User: What surface does this nanobody cover on its target, a DUF3224 domain-containing protein from Terriglobus roseus?

Target: MLLFRMTAFLMLALPIHAFSQSVVSASETAKPGFERTAKMHATGTFQVSVKPAEASEIGKAAGLGRMTIDKVWSGGIEGTSKGEMTTSAVGSAMAYVALETMNVKIDGKSGTFVFSHKATMDSTDPKTGVMDIAVLPNTGTGELKGIEGSLQITIDKSGHSYDFTYTLPAK

Starting binder: QVQLVESGGGLVQPGGRLRLSCAASGFTFSPLAMQWYRQSPGTERELVAAINILTDTTDYGDSVKGRFTISRDNAKTTVYLEMNSLKPEDTATYYCSAWTPSGIYWGRGTQVTVSS

Predicted structure:
Amino acid sequence: MLLFRMTAFLMLALPIHAFSQSVVSASETAKPGFERTAKMHATGTFQVSVKPAEASEIGKAAGLGRMTIDKVWSGGIEGTSKGEMTTSAVGSAMAYVALETMNVKIDGKSGTFVFSHKATMDSTDPKTGVMDIAVLPNTGTGELKGIEGSLQITIDKSGHSYDFTYTLPAK
Amino acid sequence: QVQLVESGGGLVQPGGRLRLSCAASGFTFSPLAMQWYRQSPGTERELVAAINILTDTTDYGDSVKGRFTISRDNAKTTVYLEMNSLKPEDTATYYCSAWTPSGIYWGRGTQVTVSS
């Protein structure tokens, strides 16, 4: 089986209407060893359970809380994830960090990887809030080896939806 | 569907007291913190009181320390604000909020009017 670099010399000239790139594999021209797919999007919903958990003695002494995360993913991401969260809430300031292990299929590719979470908010100025959820580099396994990306979550009447923007190494 | 519903507001004389309640429903998981804010027309919302749901620690705005107390009911995810020694400056719409890992939620508010 011959491996060809996925070099997309045409990406610069082929515009058009926002052709859906969800199924089109294209890449920017790159130096050898740095080729990646074009950015892809996996969208869908998840069901989530976030529960309080007993913090460590040091965590309690530091005024930190602990929670667990359990999700079931539907749509472009299918499968489950589990994680742990360390929390702080002082006055109007709130933060959490988390690590979440994904065991999923994404657009037909199966594997595992880790999301890292950083979320901060000050309720006196909510516009300064940050929610940064990204693939922890080099944690992908199986068909997801080398995955990189970031997750956007939207919450509305129907629940939690997501847009996961990701890339994989080119073959 | 997530809802925060405030109640207990009204008209009270200076020096009076009120107890506000915030009933939370429709959450798929516990909030990390719940808070009371207030806003007068033409001003930004200000923090009145906060409670960390995981540690039960509390915090208060400087103008209400010693007069207001935040508390909660573990069984019902309900948060209260006991307001004592009310002043005309406490006149505002009072909002409940809940911070969860998925974001911040706000109630519609309840009016408190302290009329001399």

Advisor: It covers a methionine-rich face of beta strands and the adjoining loops. All structures and outcomes here come from computer prediction rather than measurement, so real binding may differ. Residues are numbered sequentially along each chain, without an antibody scheme.

User: The first trial is N52T/T57I. In the binder's CDR2, N52 hydrogen-bonds to the backbone of target A89, while T57 has no steady contact. Is the pair predicted to improve binding, or is it a liability?

Advisor: It's a predicted liability, and the variant has no reliable placement on the target. Threonine may be too short to make asparagine's bond, though either replacement could be responsible.

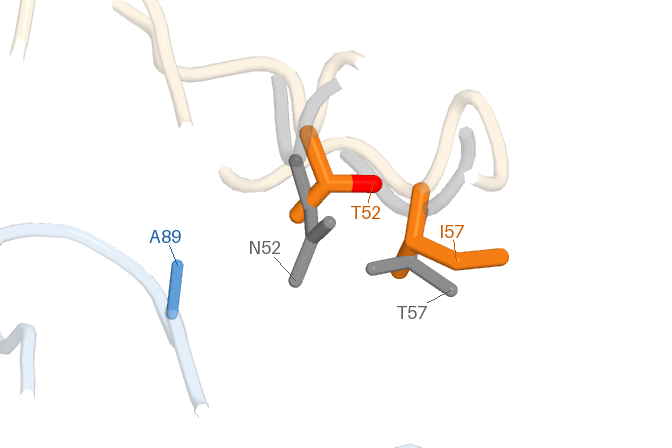
N52T/T57I laid onto the earlier pose, with old side chains gray, new ones orange and target A89 blue. Throughout, dashed lines are the polar contacts of just the one model drawn; the text counts only contacts that most of the models share.

User: In L32R/L54W, both original leucines touch target M67 and T87, and binder L54 also meets target P52 and G65. Is the variant a weaker or stronger predicted partner?

Advisor: Weaker, it appears, with no convincing modelled pose. A charge and a bulky ring may fit poorly on this largely nonpolar patch.

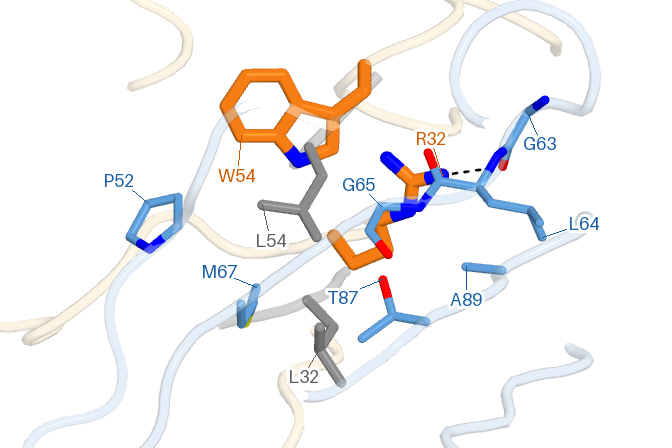
L32R/L54W with target P52, G65, M67 and T87.

User: Consider L32I/L54E, replacing the same leucines over target M67 and T87. Does it raise, lower, or preserve predicted binding?

Advisor: Lowers it, and the predicted placement is uncertain. Isoleucine is a mild change, so glutamate's charge against a nonpolar surface seems the likelier cause.

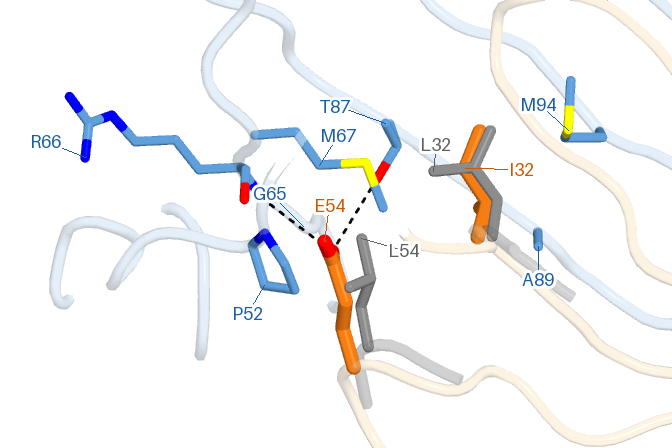
L32I/L54E with target P52, M67, T87 and M94.

User: N52D/I104P changes the asparagine bonded to target A89 and a CDR3 isoleucine resting on target M121 and S123. Is it expected to improve binding, or be a liability?

Advisor: A liability, with no dependable pose predicted. Aspartate loses asparagine's hydrogen-bond donor, and proline restricts the backbone; either could disturb the fit.

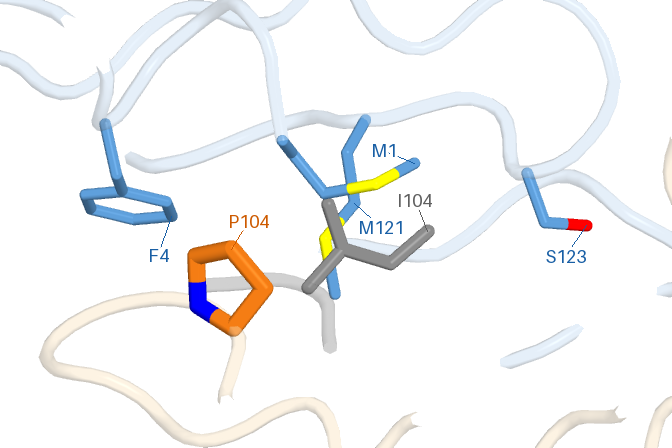
I104P with target M121 and S123.

User: In S30D/L54E, both original binder residues lie against target P52. Is this variant modelled as a weaker or stronger partner?

Advisor: Weaker, by the prediction, which finds no settled pose. A second setback with L54E suggests that charge is unwelcome there, although S30D may contribute. The starting design remains the running best.

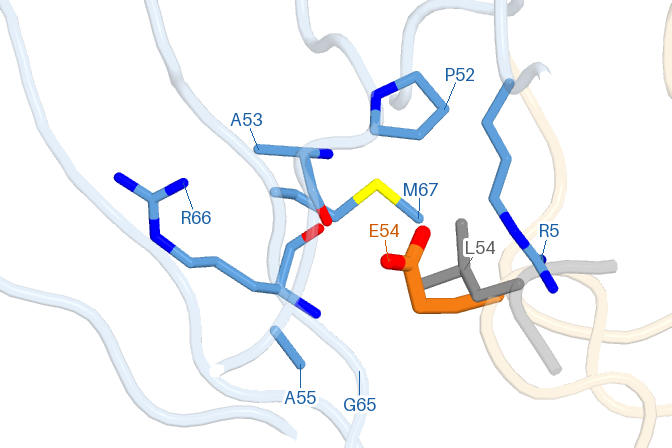
L54E with target P52, G65, R66 and M67.

User: Consider F29S/G103Y. Binder F29, in CDR1, touches target V48, V50 and H160, while binder G103 has no steady partner. Does this raise, lower, or preserve predicted binding?

Advisor: Raises it, in the model, making this the running best. Binder S29 hydrogen-bonds to the backbone of target V48 and V50, and binder Y103 reaches target I155, though binder L32 leaves target T87. Both a small polar group beside the strand and added nonpolar contact could help.

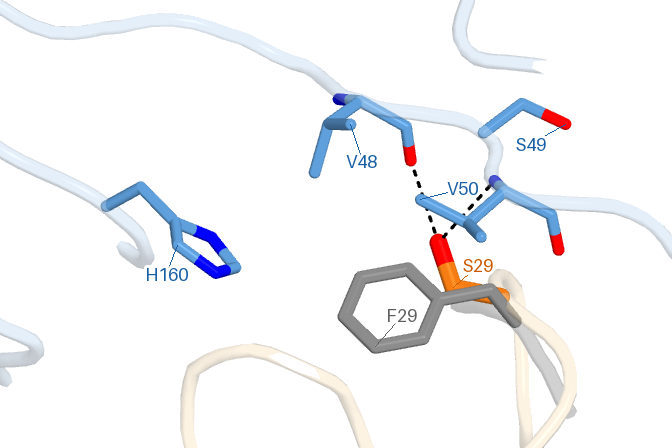
F29S with target V48, S49, V50 and H160.

User: Take S30R/W99R. Binder S30 bonds backbone to backbone with target V50 and touches P52; binder W99 covers target S92, M94, M121 and S123. Does it improve predicted binding, or is it a liability?

Advisor: It's a large predicted liability, leaving no trustworthy pose. Arginine probably substitutes poorly for tryptophan against the methionines, though S30R could also hurt.

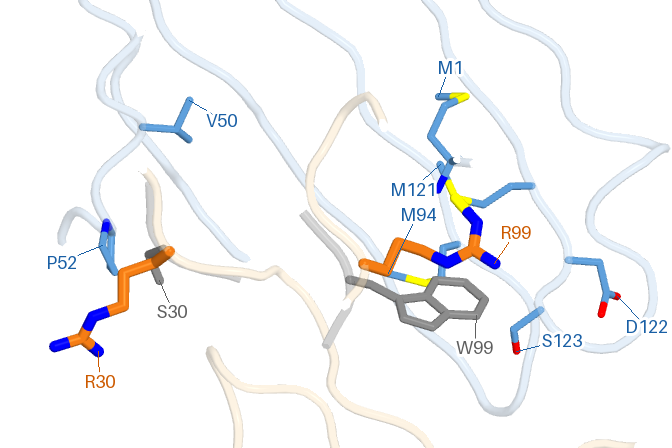
S30R/W99R with target V50, P52, M94 and M121.

User: For L32I/Y103R, the old leucine touches target M67 and M94, and the tyrosine touches target I155. Is the variant a weaker or stronger predicted partner?

Advisor: Apparently neither, so the running best stays. In the model, binder I32 meets target T87 instead, and binder R103 still reaches target I155, perhaps through its hydrocarbon stem. Binder S29 loses its bond to target V48, while binder W99 trades target S92 and S123 for A95.

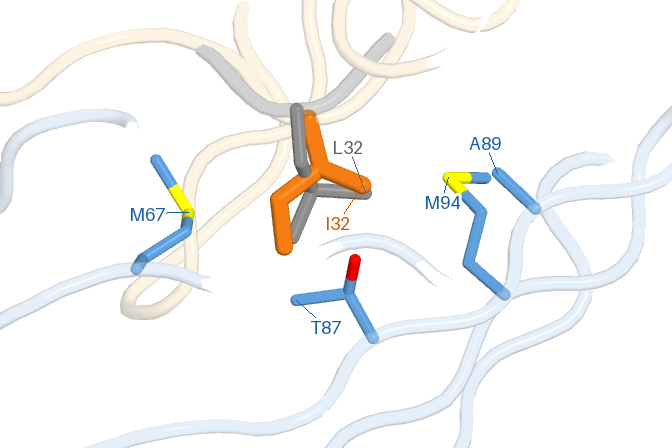
L32I with target M67, T87, A89 and M94.

User: Consider P31L/W99F. Binder P31 only grazes target M67, and binder W99 lies on target S92, M94, M121 and S123. Does this raise, lower, or preserve computed binding?

Advisor: Preserves it, as computed, and neither replacement is kept. The new leucine stays marginal, while phenylalanine keeps tryptophan's partners, suggesting that a smaller nonpolar group suffices. New contacts with target T87 and T124 may offset lost hydrogen bonds to target V48 and H160.

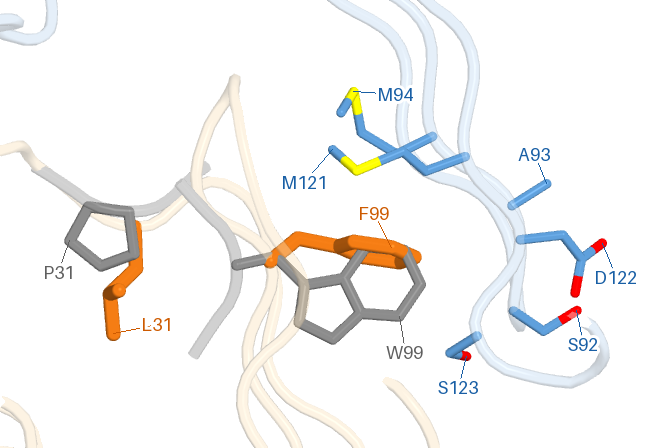
P31L/W99F with target S92, M94, M121 and S123.

User: N52I/S102Y replaces binder residues that hydrogen-bond to target A89 and H160, respectively. Is it predicted to improve binding, or be a liability?

Advisor: It's a severe liability in the prediction, with no clear placement. Isoleucine's side chain cannot hydrogen-bond, and tyrosine may be too large for serine's place, so both polar links could be at risk.

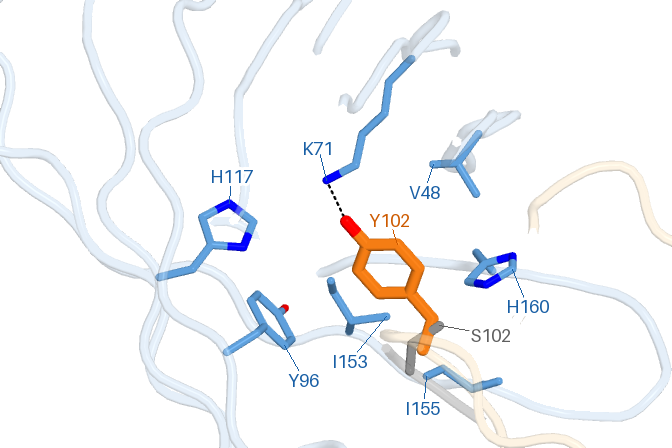
S102Y with target Y96, I155 and H160.

User: In W99M/S102D, the old tryptophan spans target S92, M94, M121 and S123, and the serine bonds to target H160. Is this a weaker or stronger modelled partner?

Advisor: Much stronger, it appears from the model, and it becomes the running best. Binder M99 retains target M94, M121 and S123; binder D102 bonds to target H160 and also touches I155. Elsewhere, contacts form with target T124 and P126, while binder Q35 loses a bond to target G91. Flexible methionine may nestle among the target's methionines, and a carboxylate may suit histidine, but their contributions cannot be separated.

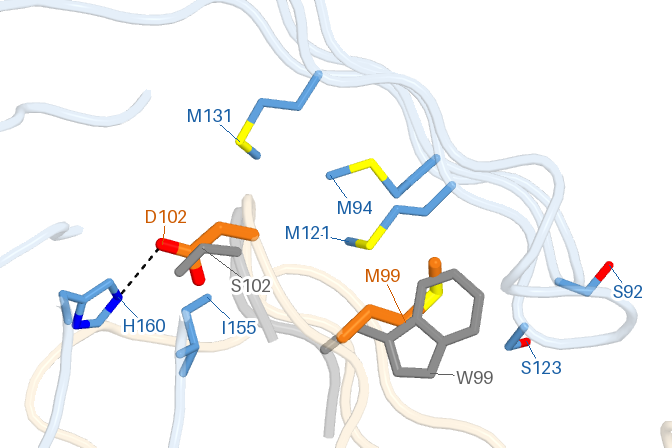
W99M/S102D with target M94, M121, I155 and H160.

User: Consider I53L/I104V. Binder I53 makes no lasting contact, and binder I104 sits against target M121, S123 and P126. Does this raise, lower, or preserve predicted binding?

Advisor: Raises it, by the prediction, so both replacements join the running best. Valine keeps the same partners, and leucine gains none. Binder M99 picks up target D122, while binder T28 loses a bond to target V48. These contacts do not clearly explain the gain.

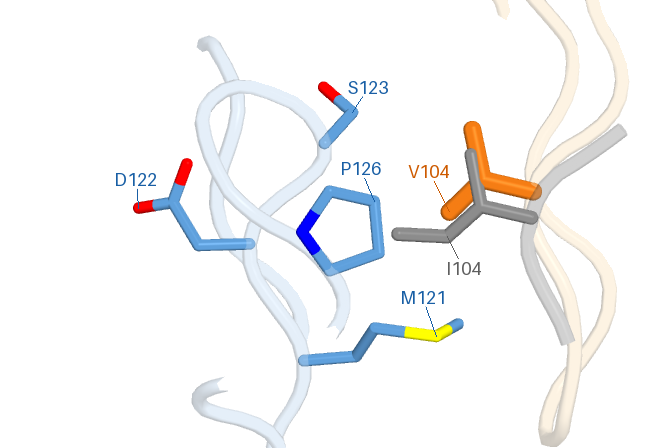
I104V with target M121, D122, S123 and P126.

User: L32A/V104I changes the leucine on target M67 and M94 and the valine on target M121, S123 and P126. Does it improve expected binding, or is it a liability?

Advisor: It's an expected liability. Alanine hardly reaches the methionines, isoleucine keeps valine's partners, and binder M99 loses target D122. Reduced nonpolar contact at binder position 32 is a plausible cause, but undoing I104V may matter too.

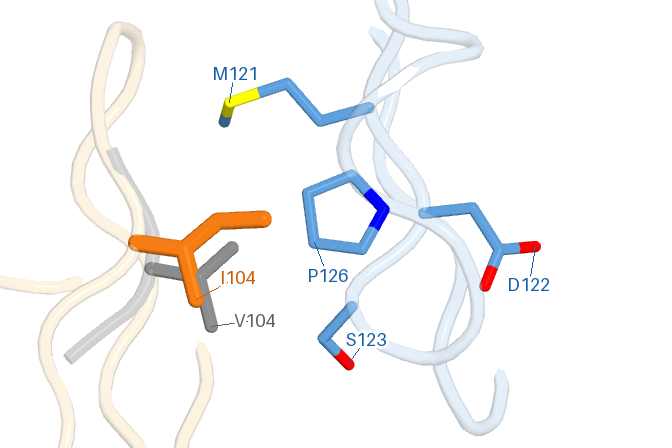
V104I with target M121, D122, S123 and P126.

User: In A33V/D102P, the old alanine just brushes target A89, and the aspartate engages target I155 and H160. Is the variant a weaker or stronger predicted partner?

Advisor: Far weaker, it appears, with no credible pose computed. Proline cannot supply aspartate's hydrogen bond and may distort CDR3; valine could also crowd its surroundings.

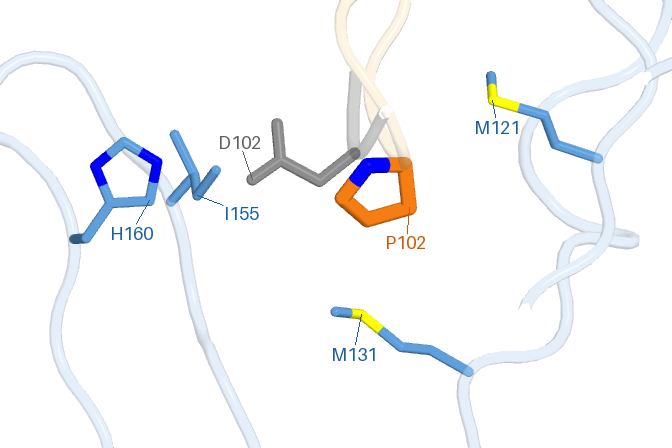
D102P with target M121, M131, I155 and H160.

User: Consider P101R/V104S. Binder P101 rests on target V50, M85 and Y96, and binder V104 on target M121, S123 and P126. Does this raise, lower, or preserve modelled binding?

Advisor: Lowers it sharply, and the modelled placement is unreliable. Putting charged and polar side chains at these two largely hydrophobic sites probably costs close packing.

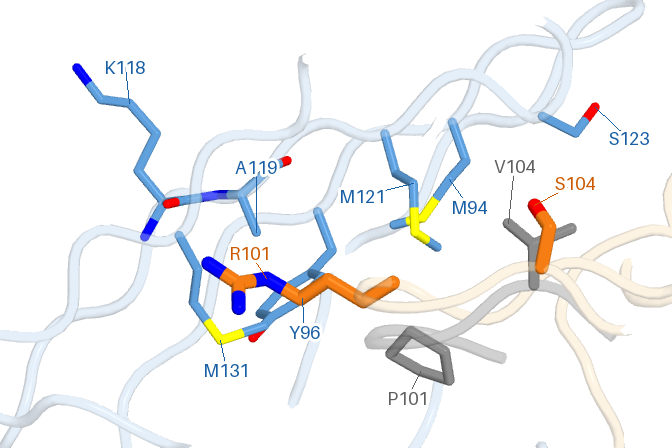
P101R/V104S laid onto the earlier pose, with target M94, Y96, M121 and S123.

User: Take S30G/L54I. Binder S30 engages target V50 and P52, and binder L54 touches target P52, G65, M67 and T87. Does it improve predicted binding, or is it a liability?

Advisor: It's a predicted liability. Glycine keeps the backbone bond to target V50 but loses P52, isoleucine misses target T87, and binder S29 loses its bond to target V50. Added flexibility and altered branching may both loosen the fit.

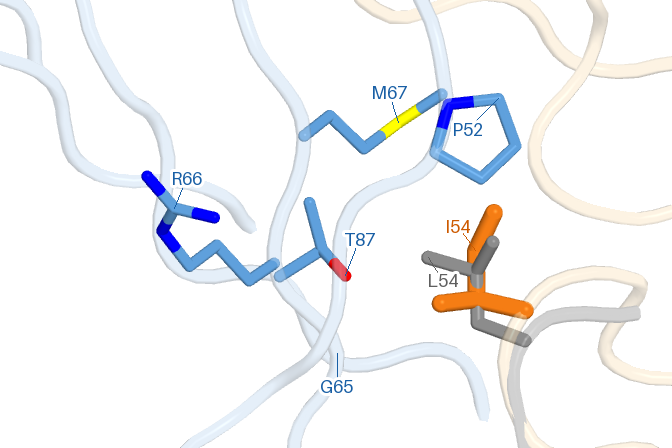
L54I with target P52, G65, M67 and T87.

User: S30N/L54V replaces that same serine and leucine, both touching target P52. Is this a weaker or stronger computed partner?

Advisor: Weaker, the computation suggests. Asparagine preserves serine's contacts, but valine loses target P52 and T87. The shorter reach at binder position 54 is the likelier cause, despite new contacts elsewhere with target A89 and M131.

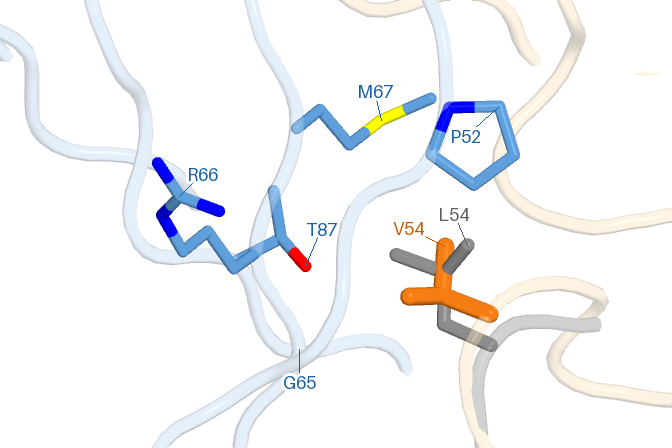
L54V with target P52, G65, M67 and T87.

User: Consider P101I/Y103F. The old proline meets target V50, M85 and Y96, and the tyrosine meets target I155. Does this raise, lower, or preserve predicted binding?

Advisor: Preserves it, in the prediction, leaving the running best unchanged. Isoleucine keeps proline's partners and adds target M94, while phenylalanine holds target I155. Binder S30 loses target P52, and binder L32 trades target M67 for T87. Nonpolar contact seems more important here than proline's ring or tyrosine's hydroxyl.

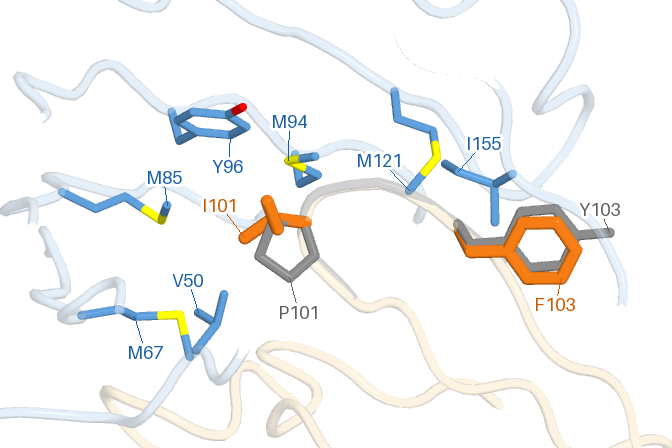
P101I/Y103F with target V50, M85, M94, Y96 and I155.

User: Which design is best overall?

Advisor: The one carrying F29S/I53L/W99M/S102D/G103Y/I104V. It is predicted to bind far better than the start, with a confidently modelled interface.

Its sequence: QVQLVESGGGLVQPGGRLRLSCAASGFTSSPLAMQWYRQSPGTERELVAAINLLTDTTDYGDSVKGRFTISRDNAKTTVYLEMNSLKPEDTATYYCSAMTPDYVYWGRGTQVTVSS

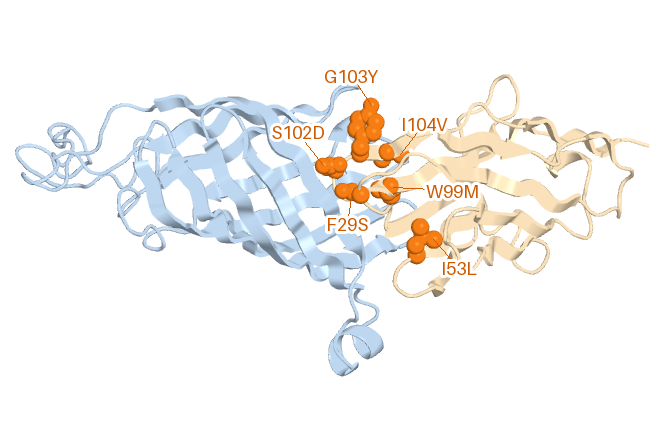
The whole final complex, with the target pale blue, the binder pale orange and side chains that differ from the start as orange spheres.

User: What does this target want from a binder?

Advisor: The predictions favor well-fitted nonpolar side chains across the strands: binder L54 and L32 around target M67, binder M99 and V104 around target M121, and binder P101 against target V50, M85 and Y96. Isoleucine appears tolerable at binder positions 32 and 101, and position 103 can reach target I155 with tyrosine, phenylalanine or arginine.

Around that core, they favor compact hydrogen-bonding residues: binder S29 and S30 along the strand holding target V48 and V50, binder N52 at the backbone of target A89, and binder D102 beside target H160. The binder's framework adds Y37 against target S123 and T124, and L47 against target G91.

Because replacements come in pairs, advice on single positions is an inference. On the binder, the predictions argue against replacing L54 or N52, shrinking L32 to alanine, putting arginine at 32, 99 or 101, introducing proline or tyrosine at 102, and placing proline or serine at 104.